# Reading a Mixed Surface: An Antibody Fv on a DUF2283 Domain

How does a binder grip a surface that is greasy in one spot and charged in the next? This site on the DUF2283 domain-containing protein offers a strand with exposed backbone, oily side chains from strand and helix, and acidic and basic groups close by. An antibody Fv must satisfy all of them at once. The structures are models and the outcomes are predictions from scoring those modelled interfaces; nothing here is measured.

Target: MRIKLDPESNALHIRFAERPIVESEEVTKGLILDFDDQGRVVGLEILNVSEQFSPEDLQSIQEERPSFNKQD

Starting design, heavy then light: VH: QVQLVESGGGLVKPGGSLRLSCAASGFTFSDYYMSWVRQAPGKGLEWVGRIKTKADSYTTDYAAPVKGRFTFSRDDSKNTLYLQMSSLKTEDTALYYCTTLDGIYDIFEDDTGYWGQGTLVTVSS VL: DIQMTQSPSSLSASVGDRVTITCRASQSVSMNLNWYQQKPGKAPKFLIYAAVLLQGGVPSRFRGSGSGTDFTLTISSLQPEDFATYYCQQGRSRPSTFGQGTKVEIK

Computed backbone of the complex, before any changes:
């Protein structure tokens, strides 16, 4: 699973699978599902991310990183 | 291992031209916006500009001091970023870095914000 | 253009001290603010992005905070390897702009 922050678009992209995106659907305002060629969900896009998430929320997402990427 | 290696710097007289290159390896170059940042000796960092990807038709943005004099291009088949400089001025003297700083950030993976070691451009009579 | 102003321009501190560096934008950059560390003779190193998120491989003693126009980088316990110049950078609007830098010297 990959989680990407696009600061220019103010959007968060969550990718569940590497299969190519063939179709996208905005299921509600600011929430887009991405589908492969068999209609399976492969991604999620959240718009206006700075309004949807507090700094604490974003930091909590980062705390879910695999421990081998952490350094202290 | 990601590497960005700049080359083409040197000494040039005011009004001259120079072409810088940045060779990229260890990542999918064609997916990344590429930027130039410069640093005059003993001074801070200055953004020079950014070139987008093929998906964005390779559009460019430049800082005001270089607009009209500097041109960015890229060759995705060679993993190489180019900076063509013309009408060079003494104030263009700097260490020129190529970097991916203007990109999309991966919160879980450490694959953003790559920098080269820079190539020195000296514009002097 | 958005102007970025760092404070202080330089500071001296002892190992173990808490160090705070501030960055003010001339207009809102939302959370699109990055922090970089640069050691003498080296390229900048990506430290903090989106104002608060820690780049992988960066020690947890580094913390970013703020949004809008006022941002802070804090080093909770200064280490000898933290001797460097620190830059903030906004990526909200073009041209992207850097603060003038803050030089941190270890006593």
């Amino acid at each position: 699973m990959r989680i990407k922050l696009d600061p220019e678009s103010n959007a968060l992209h969550i990718r569940f699978a590497e299969r190519p995106i063939v179709e996208s659907e905005e299921v509600t305002k600011g929430l887009i599902l991405d589908f492969d060629d068999q209609g399976r969900v492969v991604g999620l896009e959240i718009l206006n991310v700075s309004e949807q998430f507090s700094p604490e929320d974003l930091q909590s997402i980062q705390e879910e990183r695999p421990s081998f990427n952490k350094q202290d | 291992q990601v590497q960005l290696v700049e080359s083409g710097g040197g000494l040039v007289k005011p009004g001259g031209s120079l072409r810088l290159s940045c060779a990229a390896s260890g990542f999918t170059f064609s997916d990344y916006y590429m930027s130039w940042v410069r640093q005059a000796p003993g001074k801070g960092l200055e953004w020079v500009g950014r070139i987008k990807t093929k998906a964005d038709s390779y559009t460019t943005d430049y800082a005001a001091p270089v607009k009209g004099r500097f041109t960015f291009s890229r060759d995705d088949s060679k993993n190489t970023l180019y900076l063509q400089m013309s009408s060079l001025k003494t104030e263009d003297t700097a260490l020129y870095y190529c970097t991916t700083l203007d990109g999309i950030y991966d919160i879980f993976e450490d694959d953003t914000g790559y920098w080269g070691q820079g190539t020195l451009v000296t514009v002097s009579s | 253009d958005i102007q970025m102003t760092q404070s202080p321009s330089s500071l001296s501190a002892s190992v173990g001290d808490r160090v705070t560096i501030t960055c003010r934008a001339s207009q809102s950059v939302s959370m699109n603010l990055n922090w970089y560390q640069q050691k003498p003779g080296k390229a900048p190193k990506f430290l903090i992005y989106a104002a608060v998120l820690l780049q992988g491989g960066v020690p947890s003693r580094f913390r970013g905070s703020g949004s809008g126009t006022d941002f802070t980088l804090t080093i909770s316990s200064l280490q000898p390897e933290d001797f460097a110049t620190y830059y903030c950078q906004q990526g909200r609007s073009r041209p992207s702009t850097f603060g003038q830098g803050t030089k941190v010297e270890i006593k």

Numbering runs sequentially along each chain. At the start, the third heavy loop pairs with the target's strand backbone at Ile3 and Leu5, the second light loop lies over the helix around Leu58 and Gln62, and basic residues from both chains face Glu8.

## The light chain over the helix

What happens when light valine 52 to methionine lengthens a side chain in the second light loop? Val52 rests against the target's Pro55 and Gln59.

Result: the mutant ranks about the same, so the best design so far stays as it was. Met52 keeps Pro55 and swaps Gln59 for Glu56. One oily side chain replaces another, which probably explains the small effect.

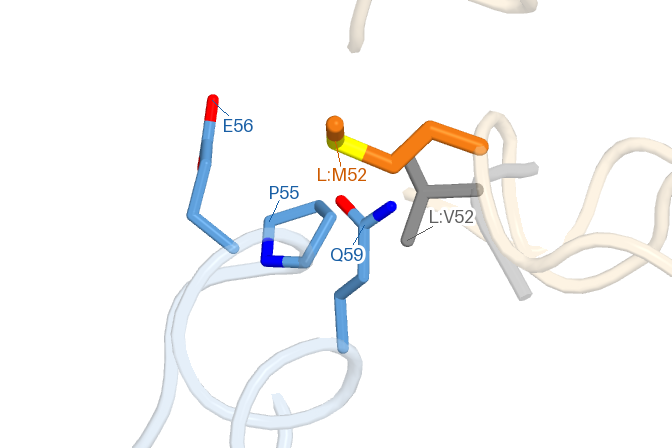
Light valine 52 to methionine near target Pro55, Glu56 and Gln59, with the old side chain gray, the new one orange and the target blue. Dashes in these pictures mark polar contacts in a single prediction; the discussion ignores those that don't recur across predictions.

## The heavy loop along the strand, with light-chain neighbours

Can three contacts change together? The edits are heavy aspartate 106 to glutamine, light asparagine 32 to valine and light leucine 53 to tyrosine. The old residues lie against, respectively, the target's Lys4, its Pro7, and its Leu58, Gln59 and Gln62.

Result: computed binding goes far down, and the edits are not kept. The model places none of the new residues reliably, so the contacts cannot say which edit matters.

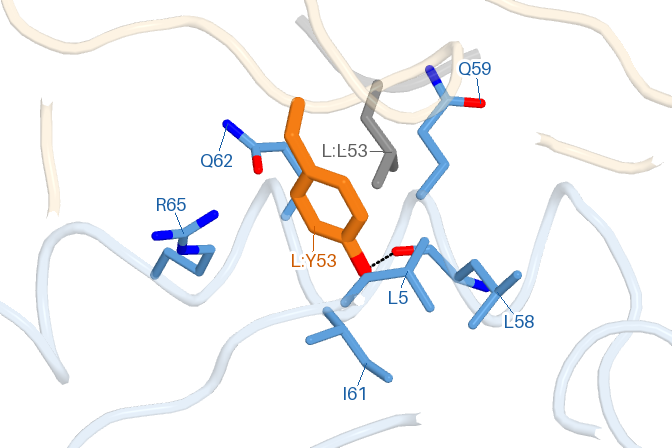
Light leucine 53 to tyrosine, with target Leu5, Leu58, Gln59, Ile61, Gln62 and Arg65.

What if the next mutant combines heavy phenylalanine 108 to leucine, light leucine 53 to threonine and light arginine 94 to histidine? Phe108 covers the target's Ile3, Ile61, Glu64 and Arg65, Leu53 sits on the helix as before, and Arg94 forms a salt bridge with Glu8.

Result: this is a far poorer predicted binder, and the best design so far stands. Again no new contact can be trusted. Histidine, often neutral, may pair less well with Glu8, but the three edits are not separated.

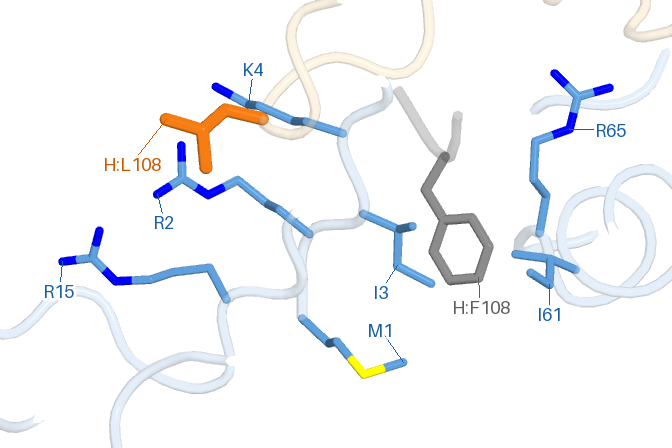
Heavy phenylalanine 108 to leucine, laid onto the earlier design's pose, with target Met1, Arg2, Ile3, Lys4, Arg15, Ile61 and Arg65.

Does the middle of the heavy loop accept a charge? Heavy isoleucine 107 to glutamate is a lone edit. Ile107 pairs backbone to backbone with the target's Ile3 and nestles among Ile3, Leu5 and Gln62.

Result: the mutant ranks far worse and is dropped. Its pose is unreliable, but an acidic group probably suits this oily pocket poorly.

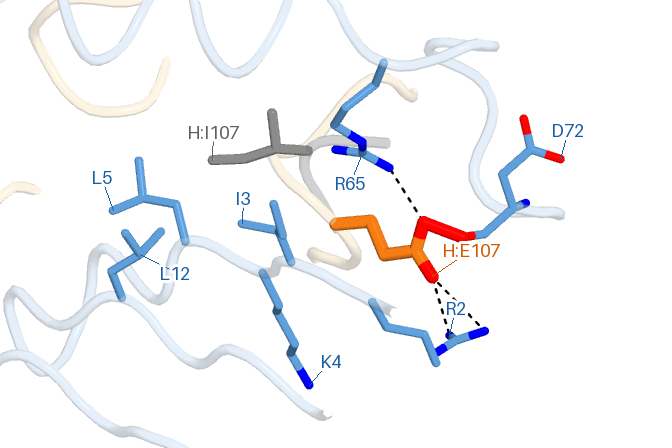
Heavy isoleucine 107 to glutamate, with target Arg2, Ile3, Lys4, Leu5, Leu12, Arg65 and Asp72.

## The second light loop

What can a large ring do where a tiny side chain sits? The edit is light alanine 50 to tryptophan, and Ala50 only grazes the target's Leu5.

Result: computed binding goes up, and Trp50 is carried forward. It now covers the target's Leu5, Pro7, Asn10, Val49 and Ser50, while light Ser30 gains a hydrogen bond to Ser50. As the only edit, it earns the credit, probably because the broad aromatic ring fills space that alanine leaves open.

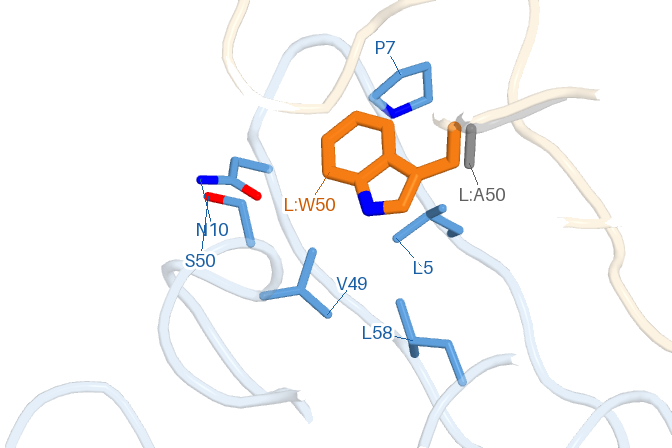
Light alanine 50 to tryptophan, with target Leu5, Pro7, Asn10, Val49, Ser50 and Leu58.

Do edits at the rim matter? Here heavy glutamate 109 to aspartate joins light leucine 54 to phenylalanine and light arginine 92 to lysine. Glu109 and Arg92 have no lasting target contact; Leu54 uses its backbone to hydrogen-bond Gln62 and Arg65.

Result: the mutant ranks better, and all three edits are kept. Yet Phe54 holds the same backbone bonds, Asp109 just brushes Arg65 and Lys92 meets nothing. The contacts don't explain the gain, and no single edit can claim it.

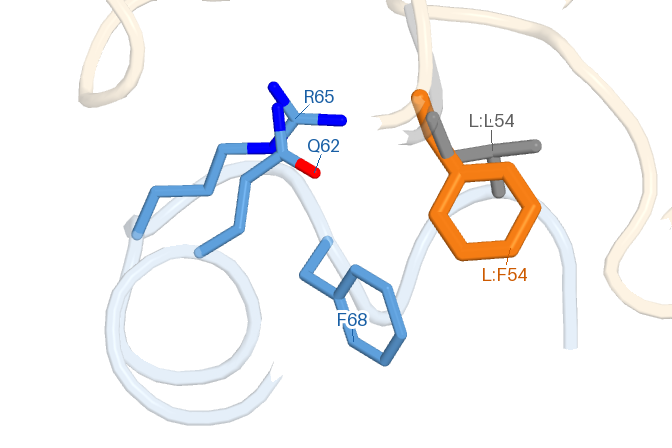
Light leucine 54 to phenylalanine, with target Gln62, Arg65 and Phe68.

## The heavy loop and the residues around it

What does a tyrosine contribute beyond its backbone? The edits are heavy tyrosine 105 to valine, light asparagine 32 to tyrosine and light glycine 56 to aspartate. Tyr105 pairs with the backbone of the target's Leu5 and covers Pro7, Asn32 hydrogen-bonds the backbone of Pro7, and Gly56 skims Arg65.

Result: this is a poorer predicted binder, so none of the edits is kept. Val105 retains the backbone pairing but loses Pro7. Tyr32 lies against Pro7 and Glu8, and Asp56 reaches Arg65 and Ser67. These gains evidently don't compensate; losing the ring at 105 may be part of the cost.

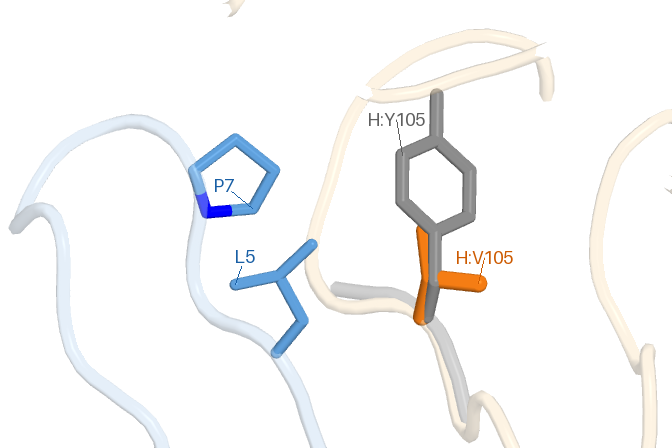
Heavy tyrosine 105 to valine, with target Leu5 and Pro7.

Are conservative swaps safe? The mutant carries heavy arginine 50 to lysine, heavy isoleucine 107 to valine and heavy aspartate 110 to serine. Arg50 has a salt bridge with the target's Glu8, Ile107 holds Ile3, and Asp110 pairs with Arg65 and hydrogen-bonds Ser67.

Result: computed binding goes down, and the previous best remains. Lys50 keeps its salt bridge, and Val107 keeps Ile3 while adding Gln62. Ser110 merely grazes Phe68, so the lost charge pairing with Arg65 is a plausible cause, though not an isolated one.

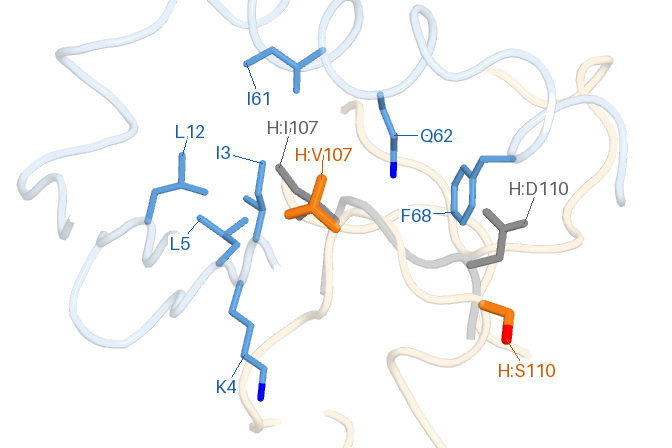
Heavy isoleucine 107 to valine and aspartate 110 to serine, with target Ile3, Lys4, Leu5, Leu12, Ile61, Gln62 and Phe68.

Can position 105 be acidic? Heavy tyrosine 105 to aspartate comes with heavy tyrosine 33 to asparagine and light phenylalanine 54 to tyrosine. Tyr105 pairs with Leu5 and covers Pro7, Tyr33 brushes Glu8, and Phe54 makes backbone hydrogen bonds to Gln62 and Arg65.

Result: the mutant ranks worse and is set aside. Asp105 keeps the Leu5 pairing but leaves Pro7, Asn33 still brushes Glu8, and Tyr54 retains only the Gln62 bond. A charged group is probably a weak partner for proline, though the edits came together.

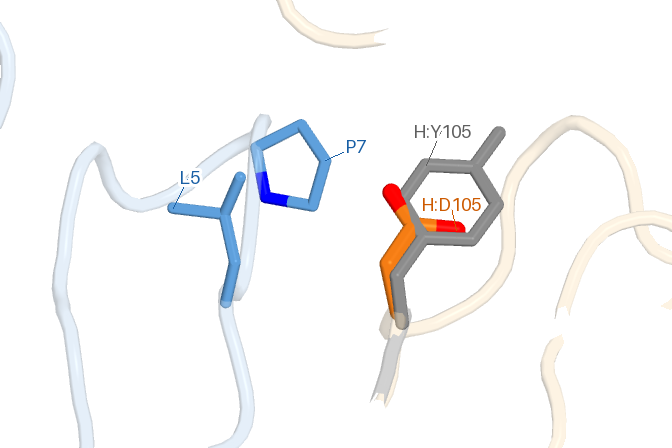
Heavy tyrosine 105 to aspartate, with target Leu5 and Pro7.

How much does a second basic residue near Glu8 matter? The edits are heavy lysine 52 to alanine, heavy isoleucine 104 to leucine and heavy isoleucine 107 to valine. Lys52 has a salt bridge with Glu8, Ile104 rests on the target's Lys4 and Asp6, and Ile107 holds Ile3.

Result: a poorer predicted binder again, and nothing is carried forward. Leu104 preserves its contacts, and Val107 keeps its backbone pairing while leaning on Leu5 and Ile61. Ala52 touches nothing steadily, so the missing charge is the likeliest, unproven, cause.

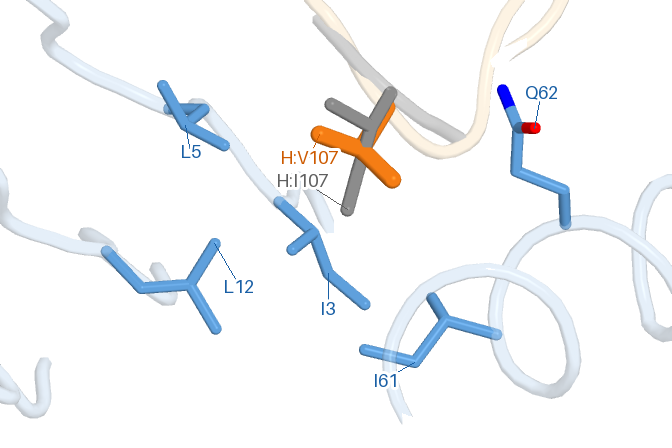
Heavy isoleucine 107 to valine, with target Ile3, Leu5, Leu12, Ile61 and Gln62.

What if shape and polarity shift together? This mutant has heavy tyrosine 105 to proline, heavy aspartate 110 to glutamate and light tyrosine 49 to phenylalanine. Tyr105 and Asp110 have the roles already described; Tyr49 hydrogen-bonds the target's Gln62.

Result: it ranks worse, leaving the best design so far in place. Pro105 keeps Leu5 and Pro7, while Glu110 keeps Ser67 but loses the Arg65 salt bridge. Phe49 only skims Gln62; lacking a hydroxyl, it cannot replace tyrosine's hydrogen bond, which may contribute.

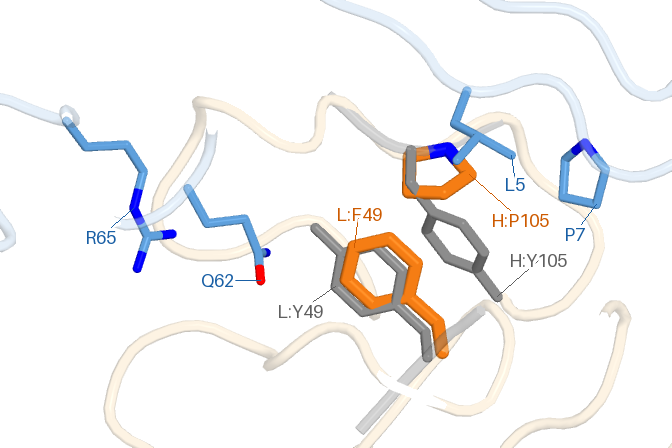
Heavy tyrosine 105 to proline and light tyrosine 49 to phenylalanine, with target Leu5, Pro7, Gln62 and Arg65.

Could the strand prefer a polar neighbour? The edits are heavy isoleucine 107 to leucine, heavy phenylalanine 108 to glutamine and light glutamine 55 to aspartate. Ile107 holds Ile3, Phe108 covers Ile3, Glu64, Arg65 and Pro66, and Gln55 grazes Arg65.

Result: computed binding goes up, and all three edits are carried forward. Leu107 keeps its backbone pairing and reaches Leu5 and Ile61. Gln108 lies against Arg2 and Ile3, and its side chain hydrogen-bonds the backbone of Ile3, something phenylalanine cannot do. That may help, but the edits share the credit.

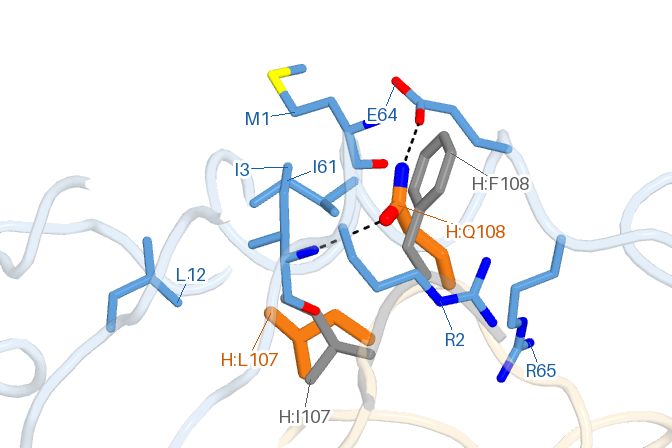
Heavy phenylalanine 108 to glutamine and isoleucine 107 to leucine, with target Met1, Arg2, Ile3, Leu12, Ile61, Glu64 and Arg65.

## Both chains against the strand and helix

Do close relatives do the same jobs? Heavy glutamine 108 to glutamate is joined by light tryptophan 50 to tyrosine and light phenylalanine 54 to glutamine. Gln108 holds Arg2 and Ile3, Trp50 covers Leu5, Pro7, Asn10 and Ser50, and Phe54 makes its two backbone bonds.

Result: the mutant ranks far worse and is rejected. Tyr50 still makes many contacts, including hydrogen bonds to Asn10 and the backbone of Ser50, and Gln54 keeps only its Gln62 bond. Glu108 just skims its surroundings, so exchanging a neutral amide for a charge may hurt.

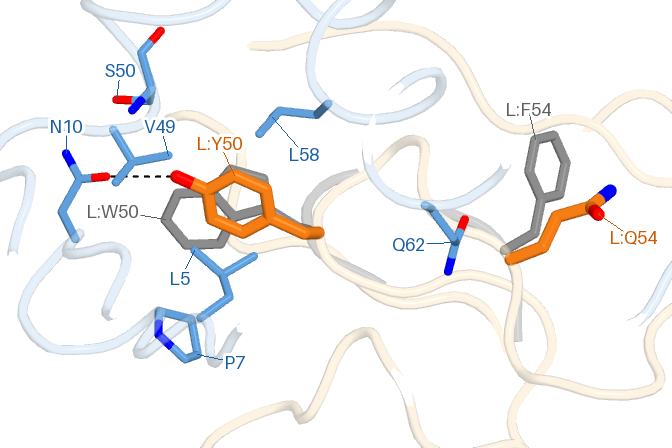
Light tryptophan 50 to tyrosine and phenylalanine 54 to glutamine, with target Leu5, Pro7, Asn10, Val49, Ser50, Leu58 and Gln62.

What if several polar anchors change? The edits are heavy arginine 50 to serine, heavy aspartate 106 to glutamate and light tyrosine 49 to valine. Arg50 pairs with Glu8, Asp106 pairs with Arg2 and touches Lys4, and Tyr49 hydrogen-bonds Gln62.

Result: computed binding goes far down, and the edits are dropped. Ser50 and Val49 have no lasting contact, while Glu106 shifts its salt bridge to Lys4. Losing the charge at 50 and the hydroxyl at 49 probably hurts, in unknown proportion.

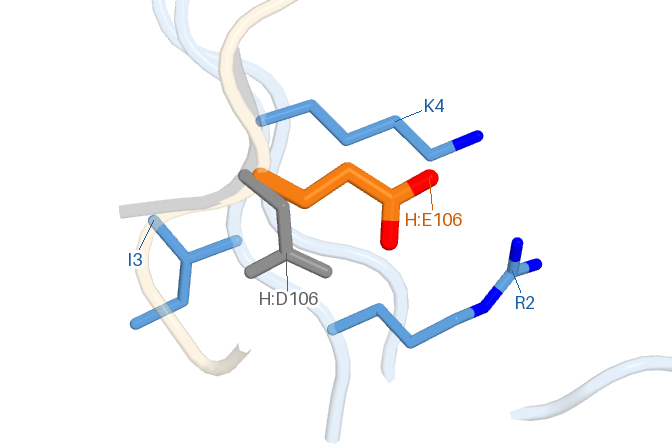
Heavy aspartate 106 to glutamate, with target Arg2, Ile3 and Lys4.

Can the light chain's helix contact shrink? The mutant has heavy glycine 103 to alanine, light serine 30 to proline and light leucine 53 to threonine. Gly103 grazes Pro7, Ser30 hydrogen-bonds Ser50, and Leu53 covers Leu58, Gln59 and Gln62.

Result: this is a far poorer predicted binder, and the best design so far is unchanged. Ala103 behaves like glycine, Pro30 only skims Ser50, and Thr53 only skims Gln62. The smaller, more polar threonine probably covers the helix less well, but the edits are not separated.

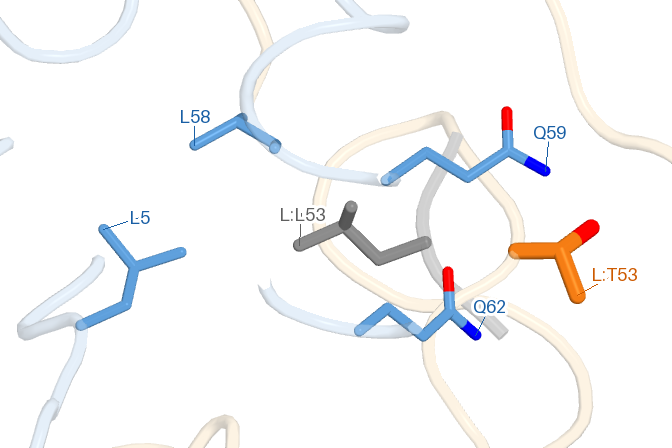
Light leucine 53 to threonine, with target Leu5, Leu58, Gln59 and Gln62.

Would a basic side chain suit the middle of the heavy loop? Heavy leucine 107 to lysine stands alone. Leu107 pairs with the backbone of Ile3 and rests on Leu5 and Ile61.

Result: the mutant ranks far worse and is not kept. Lys107 retains the backbone pairing but trades both oily partners for Gln62, and heavy Gln108 loses Ile3. A charge seems ill matched to this pocket.

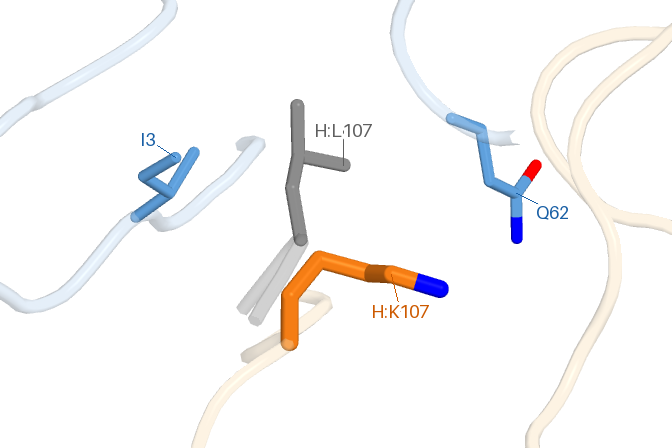
Heavy leucine 107 to lysine, the old binder laid onto the new pose, with target Ile3 and Gln62.

And if the charge finds a partner? Heavy leucine 107 to aspartate, also alone, replaces the same contacts with Ile3, Leu5 and Ile61.

Result: computed binding again goes far down, so Leu107 stays. Asp107 does form a salt bridge with Arg65 and keeps the Ile3 pairing, but it leaves Leu5 and Ile61, and Gln108 loses Ile3 again. The new charge pair probably doesn't repay the lost oily contact.

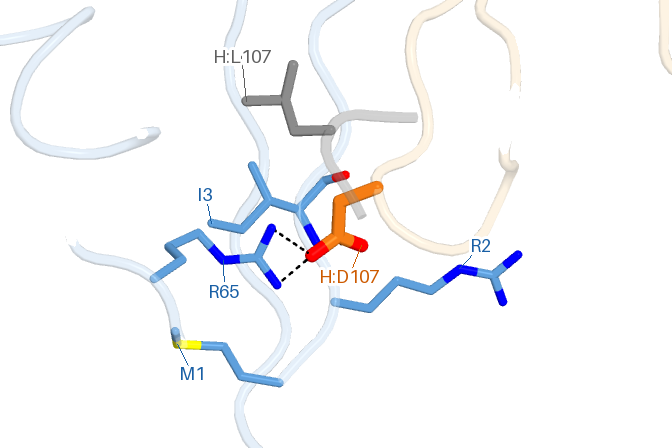
Heavy leucine 107 to aspartate, the old binder laid onto the new pose, with target Met1, Arg2, Ile3 and Arg65.

The overall best is therefore the design with heavy Leu107 and Gln108 and light Asp55, added to heavy Asp109 and light Trp50, Phe54 and Lys92. It ranks far better than the start.

Final design, heavy then light: VH: QVQLVESGGGLVKPGGSLRLSCAASGFTFSDYYMSWVRQAPGKGLEWVGRIKTKADSYTTDYAAPVKGRFTFSRDDSKNTLYLQMSSLKTEDTALYYCTTLDGIYDLQDDDTGYWGQGTLVTVSS VL: DIQMTQSPSSLSASVGDRVTITCRASQSVSMNLNWYQQKPGKAPKFLIYWAVLFDGGVPSRFRGSGSGTDFTLTISSLQPEDFATYYCQQGKSRPSTFGQGTKVEIK

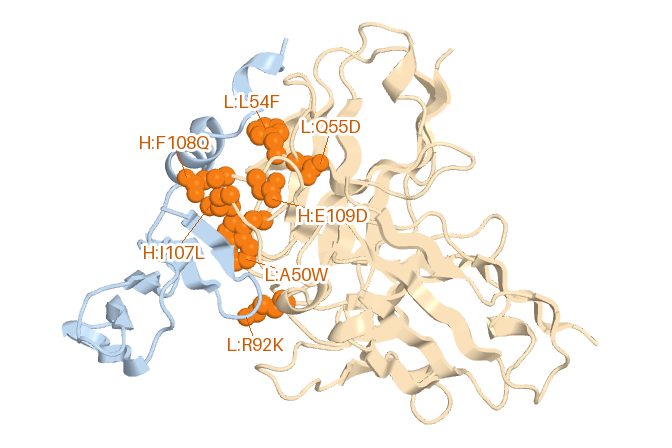
The whole final complex, target pale blue and binder pale orange, with side chains that differ from the start as orange spheres.

## What this site wants from a binder

The predictions favor an oily, uncharged side chain at heavy 107, against Leu5 and Ile61: glutamate, lysine and aspartate each fail there as lone edits. They also favor a broad aromatic at light 50, where tryptophan's gain over alanine is isolated.

Other lessons are softer, because edits came together. Near Glu8, basic residues at heavy 50 and 52 and light 94 look worth keeping. Leucine at light 53 suits the helix, since mutants with tyrosine or threonine there rank far worse. Tyrosine at heavy 105 and light 49, and aspartate at heavy 106 and 110, also look best left alone. Glutamine at heavy 108 fits the strand's backbone, while light 52 tolerates either valine or methionine.

Above all, avoid putting a charge into the oily pocket, even when it finds a partner, and avoid removing the charges that answer Glu8 and Arg65.